Student: How does a small protein grip a helical surface crowded with glutamates, lysines, glutamines and histidines, all well served by water? That is the problem posed by this hemerythrin domain-containing protein from an Actinomycetes bacterium.

The target sequence is: MPNVIDLIETDHREVEGLFAQFKEQPAKDLALKVCEELDHHASAEEKVFYPVVREEVPDGKSLAGEGEEEHGEVRQLIGRIKQTDDLDHVTELVTELEQKVQHHVHEEESEMLPKSREALGPDRLEELGAEFQAAKA

The starting binder, a minibinder, is: NMTPEERARMWELYDMAYAIEKTGEPVDGLYEFLDELDARRQAGEASEADLYLIISSKLLIKKLERKNAERAGRDPEAATERLRRWIEENQ

Here is the predicted structure of the unmutated complex.
């Protein structure tokens, strides 16, 4: 059974691939696919993972708070992308989006995820994994 | 998909861009990064990840040169002249 940390990292790799596809062939509908994936991922983290980080992981209130703030920045850019039809402007916004996302991903994978793996036992991580998958539906 | 080493290089690029955006410092480090990648492309040695990062570097340089110019009260369109020349010289 995959644990929640493995599932989060898998989502991060999927988003990385979507950004690569966009750079290869920029298109508004591909930008919207990136936005949809990010929104679903962020929502699942906020609903399932971050509350547990807040209560059970060392420094968890600060780590989860920073993560939610970064999700807010991502959602602001998602909103702007949805309102923009000019492909050059969409590309500028997707560039800014990727910068925010990659900074967020690096912060998570360097601190929050390792600390969560050490603080939460394997059974807890698998339980959260099942909940995370359900929340992404 | 990127290897772990290629992803670390990608994070280095985006962390540098993040720092430049926050401080307003010059984009010279991004040009250095771009030059290294383009040297690999010119030698026929660029991976798919290298090509991805070349595109990312150019986009980030354009964004940050414009932003730095706006902060300084300068014309953001004029601020991209260095990148336009770089592109012409490295075709």
């Amino acid at each position: 059974m995959p644990n929640v940390i493995d599932l989060i990292e898998t989502d991060h790799r999927e988003v990385e691939g979507l950004f690569a596809q966009f750079k290869e062939q920029p298109a508004k509908d591909l930008a919207l696919k990136v936005c949809e994936e990010l929104d679903h991922h962020a929502s699942a983290e906020e609903k399932v993972f971050y509350p547990v980080v807040r209560e059970e992981v060392p420094d968890g209130k600060s780590l989860a708070g920073e993560g939610e703030e970064e999700h807010g920045e991502v959602r602001q850019l998602i909103g702007r992308i949805k309102q923009t039809d000019d492909l050059d402007h969409v590309t500028e916004l997707v560039t800014e989006l990727e910068q925010k996302v990659q900074h967020h991903v690096h912060e998570e994978e360097s601190e929050m995820l390792p600390k969560s793996r050490e603080a939460l036992g394997p059974d807890r991580l698998e339980e959260l994994g099942a909940e995370f998958q359900a929340a992404k539906a | 998909n990127m290897t772990p080493e290629e992803r670390a290089r990608m994070w280095e690029l985006y962390d540098m861009a993040y720092a430049i955006e926050k401080t307003g410092e010059p984009v010279d480090g991004l040009y250095e990064f771009l030059d290294e990648l383009d040297a690999r492309r010119q030698a026929g040695e660029a991976s798919e990840a290298d090509l991805y990062l070349i595109i990312s570097s150019k986009l980030l340089i354009k964004k940050l040169e414009r932003k730095n110019a706006e902060r300084a009260g300068r014309d953001p369109e004029a601020a991209t002249e260095r990148l336009r020349r770089w592109i012409e010289e490295n075709q």

Tutor: It has to pack against those side chains while offering partners to their polar ends, here using its first and third helices. All the structures and effects we discuss come from computation, not experiment. Each variant is compared with the parent sequence, the best design up to that point.

Student: What happens with p.Arg7Lys? The binder's Arg7 forms a salt bridge with the target's Glu16 and leans on its Arg13, despite their like charges.

Tutor: The swap is predicted to diminish binding. Lysine keeps the salt bridge and the nearby like charge but loses the packing. Arginine's flat guanidinium group may lie against another arginine in a way lysine cannot.

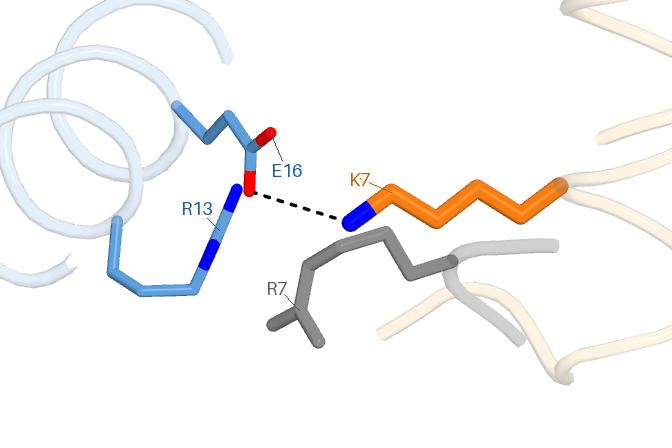
The swap p.Arg7Lys beside target Arg13 and Glu16, with the old side chain gray, the new one orange and target residues blue. Each close-up shows one of several predicted models, with close polar atoms joined by dashes; the discussion ignores those that don't recur across predictions.

Student: And p.Tyr14Lys? The binder's Tyr14 hydrogen-bonds to the target's Glu98 and rests on Glu98, Gln99 and Gln102.

Tutor: The calculation strongly disfavors it, and no reliable bound arrangement emerges. Although an acid is nearby, replacing a broad ring with a flexible, charged chain probably costs too much in this enclosed spot.

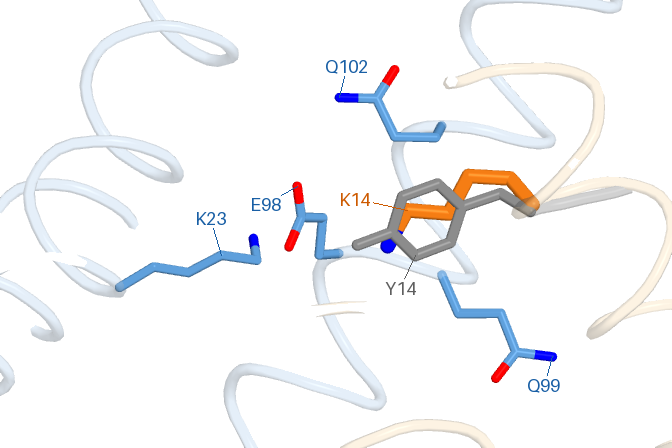
The swap p.Tyr14Lys, overlaid on the parent's pose, with target Lys23, Glu98, Gln99 and Gln102.

Student: What about p.Tyr14Leu with p.Tyr52Phe? The binder's Tyr52, in helix three, also hydrogen-bonds to target Glu98, and touches Ala20 and Lys23.

Tutor: Together they are predicted to be very harmful, leaving the binder's placement uncertain. Both hydroxyls that served Glu98 are gone, as is the ring at 14, so neither swap can be singled out.

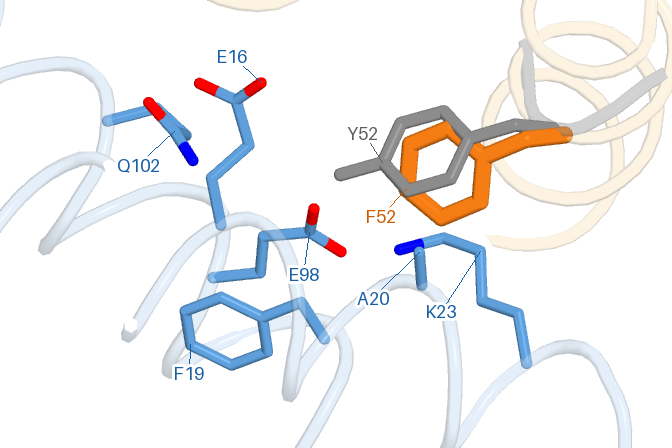
The swap p.Tyr52Phe, overlaid on the parent's pose, with target Glu16, Phe19, Ala20, Lys23, Glu98 and Gln102.

Student: Suppose p.Tyr14Gln comes with p.Leu59Pro, where the binder's Leu59 sits against target Thr95?

Tutor: The modelled interaction is about unchanged, and the parent stays. Gln14 packs only against Gln102, while Pro59 still meets Thr95. The binder's Leu60 shifts from target Gln99 to Thr95, and its Met2 and Trp11 gain packing on Glu16 and Gln102, respectively. That may compensate, though the contacts don't really explain why a helical proline is tolerated.

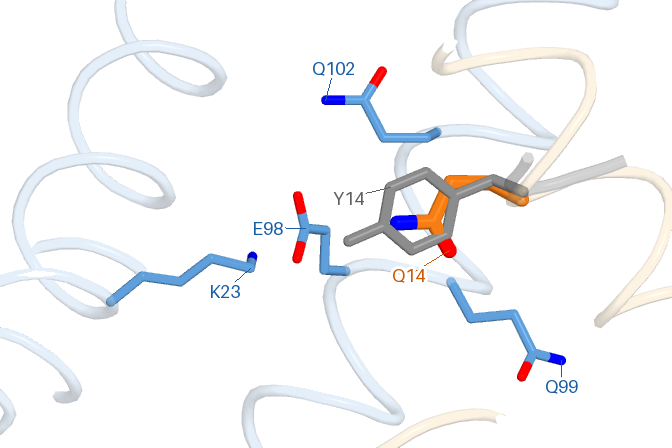
The swap p.Tyr14Gln with target Lys23, Glu98, Gln99 and Gln102.

Student: The binder's Glu21 makes a salt bridge to target Lys100 and a hydrogen bond to Gln99, but lies near the acidic Glu96. How does p.Glu21Trp fare?

Tutor: It is predicted to diminish binding sharply, and the model settles on no dependable complex. Losing the partner for Lys100 likely outweighs any relief from repulsion.

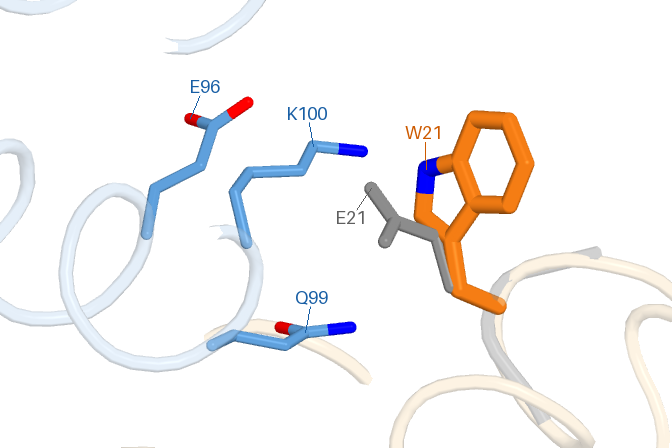
The swap p.Glu21Trp, overlaid on the parent's pose, with target Glu96, Gln99 and Lys100.

Student: What of p.Ala17Gln? The binder's Ala17 only grazes target Gln99.

Tutor: The modelled interaction gets much weaker, with no trustworthy docking. Alanine may be small enough to let the helices approach closely where glutamine would crowd them. A light contact need not mean spare room.

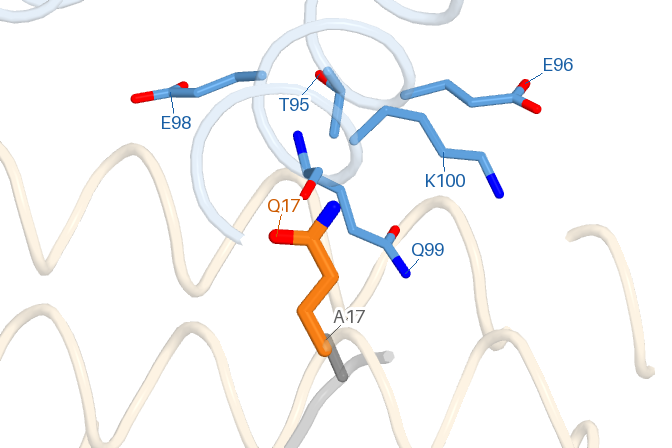
The swap p.Ala17Gln, overlaid on the parent's pose, with target Thr95, Glu96, Glu98, Gln99 and Lys100.

Student: And p.Met10Thr, where the binder's Met10 lies against target Gln102?

Tutor: That is predicted to be harmless, though no gain, so methionine stays. Threonine hardly reaches Gln102, and the binder's Trp11 loses its hydrogen bond there. Its Tyr52 leaves target Lys23 and trades a bond with Glu98 for one with Glu24. These contacts seem individually negotiable.

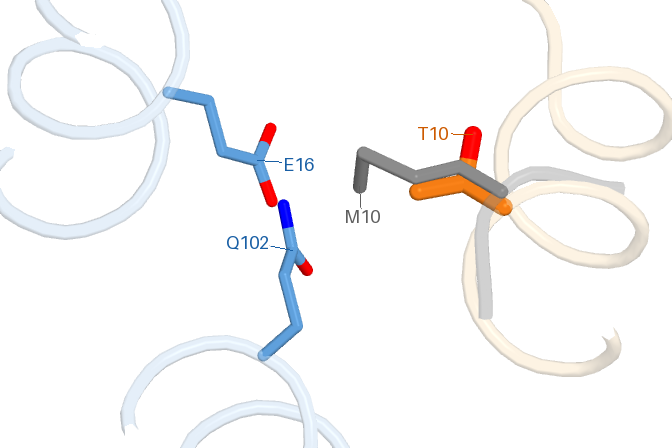
The swap p.Met10Thr with target Glu16 and Gln102.

Student: Consider p.Trp11Tyr with p.Tyr18Arg. The binder's Trp11 hydrogen-bonds to target Gln102 and covers Val105, His106 and Glu109, while its Tyr18 rests on His103.

Tutor: The pair is heavily disfavored by the calculation, and no convincing pose is found. A smaller ring may cover the Val105 patch poorly, and arginine brings positive charge near target Lys100. Either or both could be responsible.

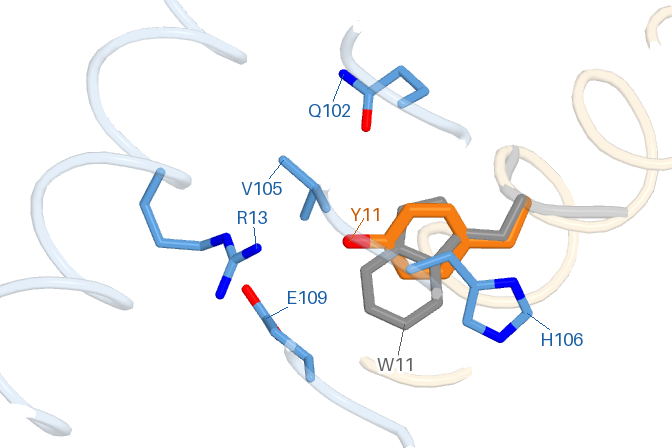
The swap p.Trp11Tyr, overlaid on the parent's pose, with target Arg13, Gln102, Val105, His106 and Glu109.

Student: Back at the binder's Arg7, with its contacts to target Arg13 and Glu16, what does p.Arg7Met do?

Tutor: The modelled interaction gets weaker. Methionine packs against Arg13 without repulsion but cannot form the salt bridge. Lysine kept the bridge and methionine keeps the packing, which suggests arginine suits this spot by supplying both.

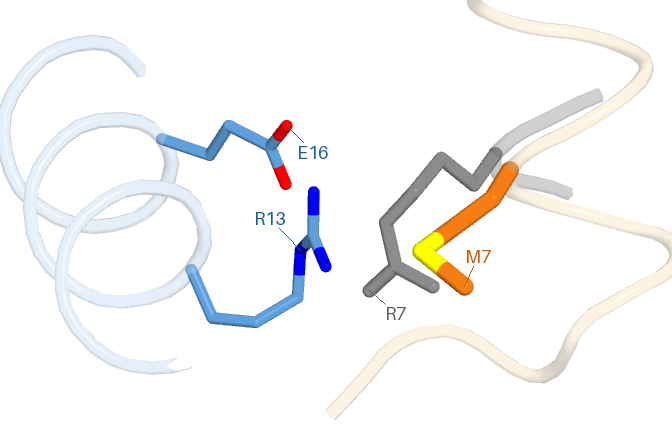
The swap p.Arg7Met with target Arg13 and Glu16.

Student: How about p.Tyr14Trp with p.Tyr52Met, replacing both binder tyrosines that bond to target Glu98?

Tutor: Predicted binding hardly moves, and the parent is retained. Trp14 covers Glu98, Gln99 and Gln102, and Met52 touches Ala20, Lys23 and Glu24, while the binder's Trp11 slips off Val105. Neither new residue bonds to Glu98, so those hydrogen bonds appear dispensable when packing is maintained.

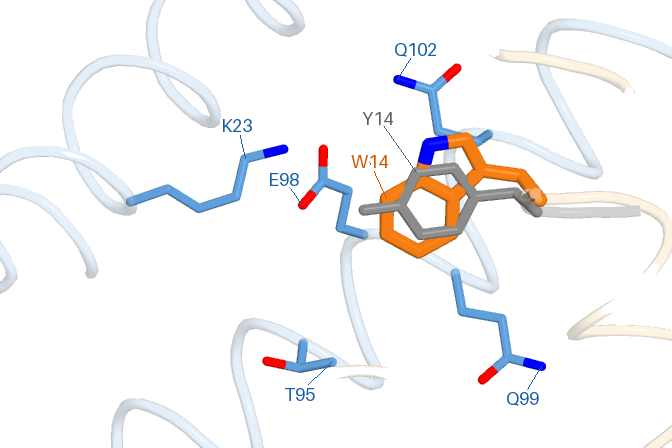
The swap p.Tyr14Trp with target Lys23, Thr95, Glu98, Gln99 and Gln102.

Student: And p.Glu21Phe, at the binder's acid that pairs with target Lys100 and Gln99?

Tutor: It is predicted to be severely harmful, with no well-defined complex. Like tryptophan, phenylalanine puts an uncharged ring among polar groups, probably leaving Lys100 poorly served.

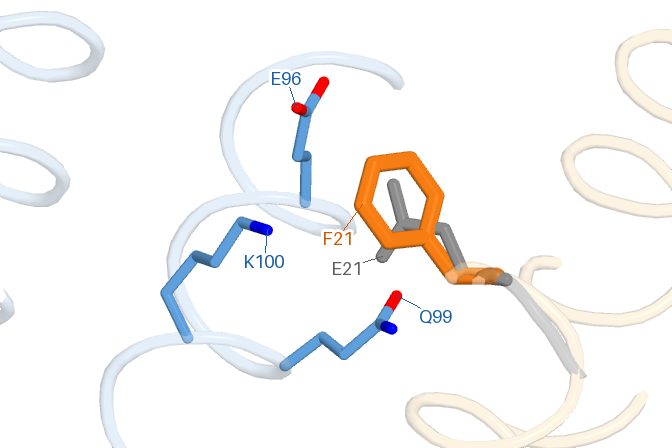
The swap p.Glu21Phe, overlaid on the parent's pose, with target Glu96, Gln99 and Lys100.

Student: What if that same acid undergoes p.Glu21Met, alongside p.Ser56Asp? The binder's Ser56 just brushes target Lys23 and Glu98.

Tutor: The modelled interaction gets far weaker. Met21 finds no lasting contact. Asp56 gains a salt bridge to Lys23 but sits near the like-charged Glu98, and the binder's Tyr52 loses Ala20 and Glu98. New contacts elsewhere, including binder Tyr18 with target Glu73, don't compensate. The blame can't be divided, although every replacement of Glu21 has accompanied a large predicted loss.

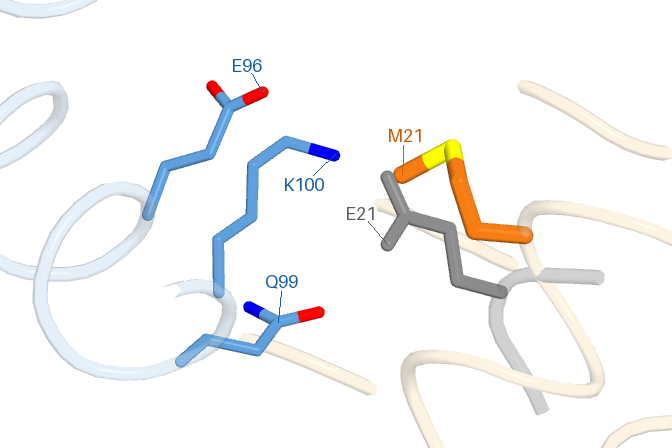
The swap p.Glu21Met with target Glu96, Gln99 and Lys100.

Student: The binder's Lys63 lies against target Glu96 and hydrogen-bonds to Gln99. What follows from p.Lys63Gln?

Tutor: It is predicted to boost binding, and becomes the parent sequence. Gln63 still touches Glu96 and now hydrogen-bonds to the backbone of Glu92. The binder's Lys67 gains a salt bridge to Glu96, its Leu60 packs against Thr95, and its Tyr18 bonds to Glu73. Lys63 had no salt bridge to lose, and a neutral amide may let helix three settle better.

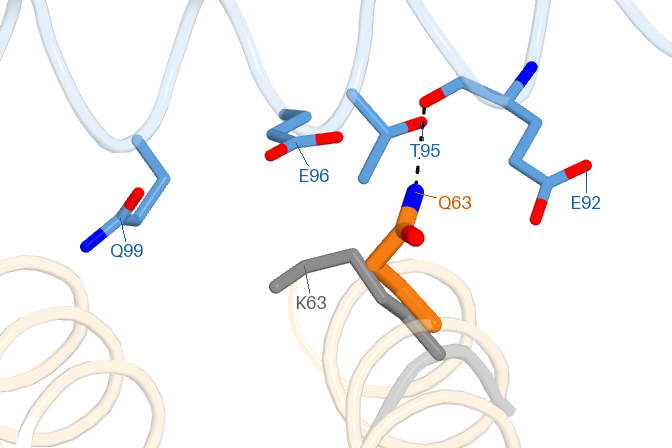
The swap p.Lys63Gln with target Glu92, Thr95, Glu96 and Gln99.

Student: Then p.Tyr14Phe with p.Gln63Asn? Binder Tyr14 still has its Glu98 bond and its packing, and Gln63 has the contacts you just described.

Tutor: The calculation favors the pair, and both pass into the parent sequence. Phe14 keeps the packing on Glu98, Gln99 and Gln102 without a hydroxyl. Asn63 keeps the backbone bond and now nestles against Glu92 and Thr95. The binder's Met10 gains target Glu16, while Tyr18 loses Glu73. The shorter amide may fit more snugly, but neither swap is isolated.

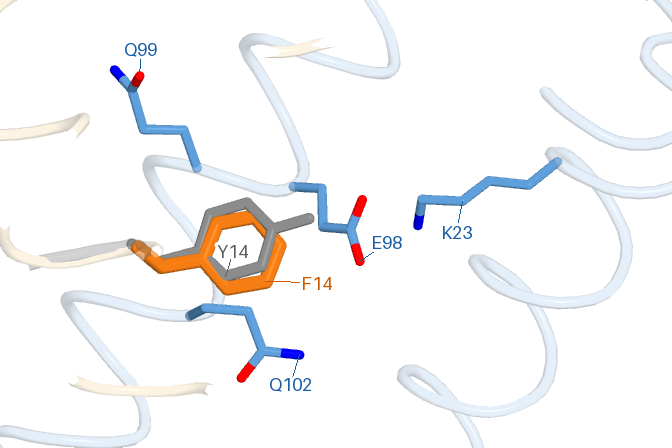
The swap p.Tyr14Phe with target Lys23, Glu98, Gln99 and Gln102.

Student: With the binder's Phe14 lying across Glu98, Gln99 and Gln102, what does p.Phe14Ile do?

Tutor: It is predicted to be harmful. Isoleucine touches Gln99, Gln102 and His103 but not Glu98. The binder's Glu21 and Leu60 pick up Gln99, while its Met10 leaves Glu16 and its Tyr18 leaves Lys100. A branched chain probably fills this space less well than a flat ring, although the glutamine variant shows a ring isn't always required.

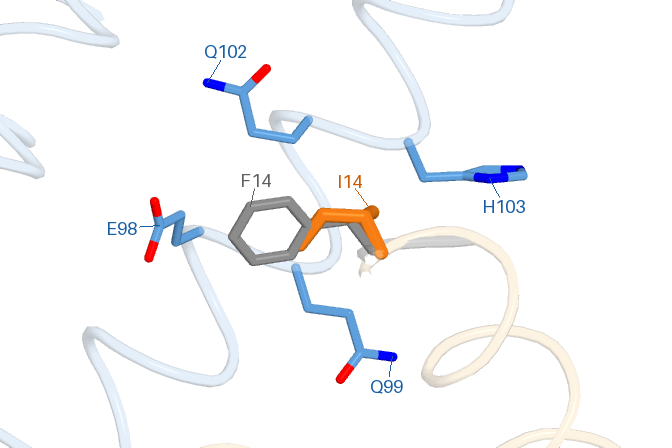
The swap p.Phe14Ile with target Glu98, Gln99, Gln102 and His103.

Student: And p.Tyr18Pro? In this parent, the binder's Tyr18 packs against target Lys100 and His103.

Tutor: Predicted binding is greatly diminished. Proline touches only Gln99, and salt bridges vanish between binder Glu21 and target Lys100, and between binder Lys22 and target Glu73. Besides removing the aromatic ring, proline may distort the helix that presents those charges.

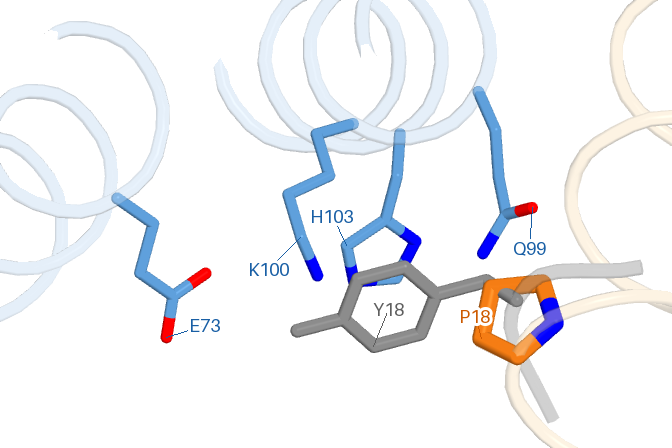
The swap p.Tyr18Pro with target Glu73, Gln99, Lys100 and His103.

Student: What about p.Arg66Gln, given the salt bridge from the binder's Arg66 to target Glu92?

Tutor: The calculation is essentially indifferent, so arginine stays. Glutamine scarcely reaches Glu92, and the binder's Met10 loses its contact with Glu16. This bridge may be exposed enough that water substitutes cheaply.

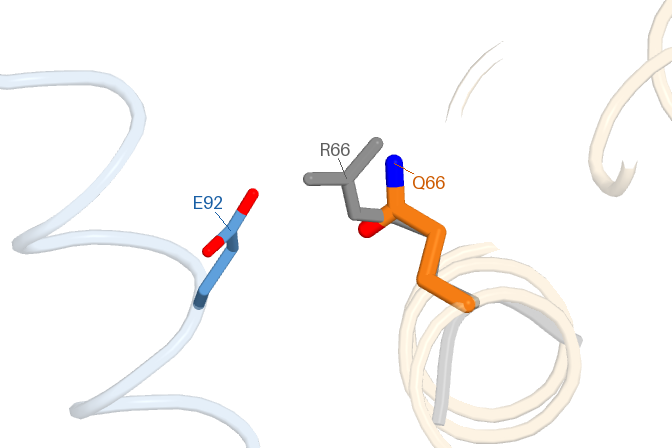
The swap p.Arg66Gln with target Glu92.

Student: Which design comes out best overall?

Tutor: The one carrying p.Tyr14Phe and p.Lys63Asn, the latter reached through glutamine. Its interface is confidently modelled, and it is predicted to bind far more strongly than the start.

Its sequence is: NMTPEERARMWELFDMAYAIEKTGEPVDGLYEFLDELDARRQAGEASEADLYLIISSKLLIKNLERKNAERAGRDPEAATERLRRWIEENQ

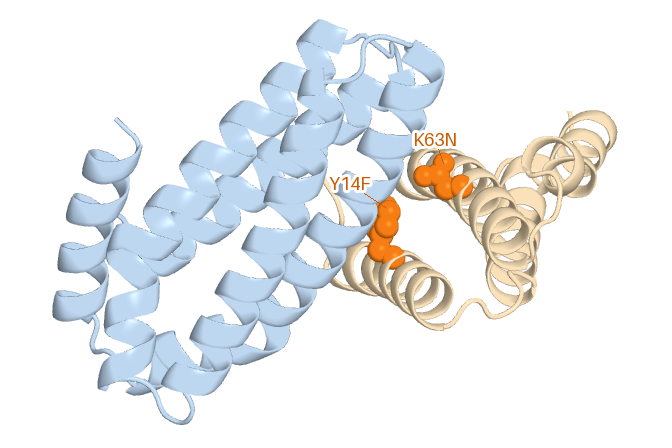
The whole final complex, with the target pale blue, the binder pale orange and side chains that differ from the start as orange spheres.

Student: So what does this target want from a binder?

Tutor: Along the binder's first helix, the predictions favor arginine at 7 for target Arg13 and Glu16, a flat ring at 14 across Glu98, Gln99 and Gln102, a small residue at 17, and an acid at 21 for Lys100. They support keeping tyrosine at 18 against Lys100 and His103, and tryptophan at 11 over Val105 and His106, though the latter was only changed in a pair. On helix three, they favor a neutral amide at 63 that reaches the backbone of target Glu92, with Lys67 free to pair with Glu96. Binder positions 10 and 66 look more forgiving.

The predictions disfavor lysine or isoleucine at 14, glutamine's extra length at 17, proline at 18 and hydrophobic residues at 21. Even on so charged a surface, they reward close fit and well-placed charges more than simply adding opposite charge.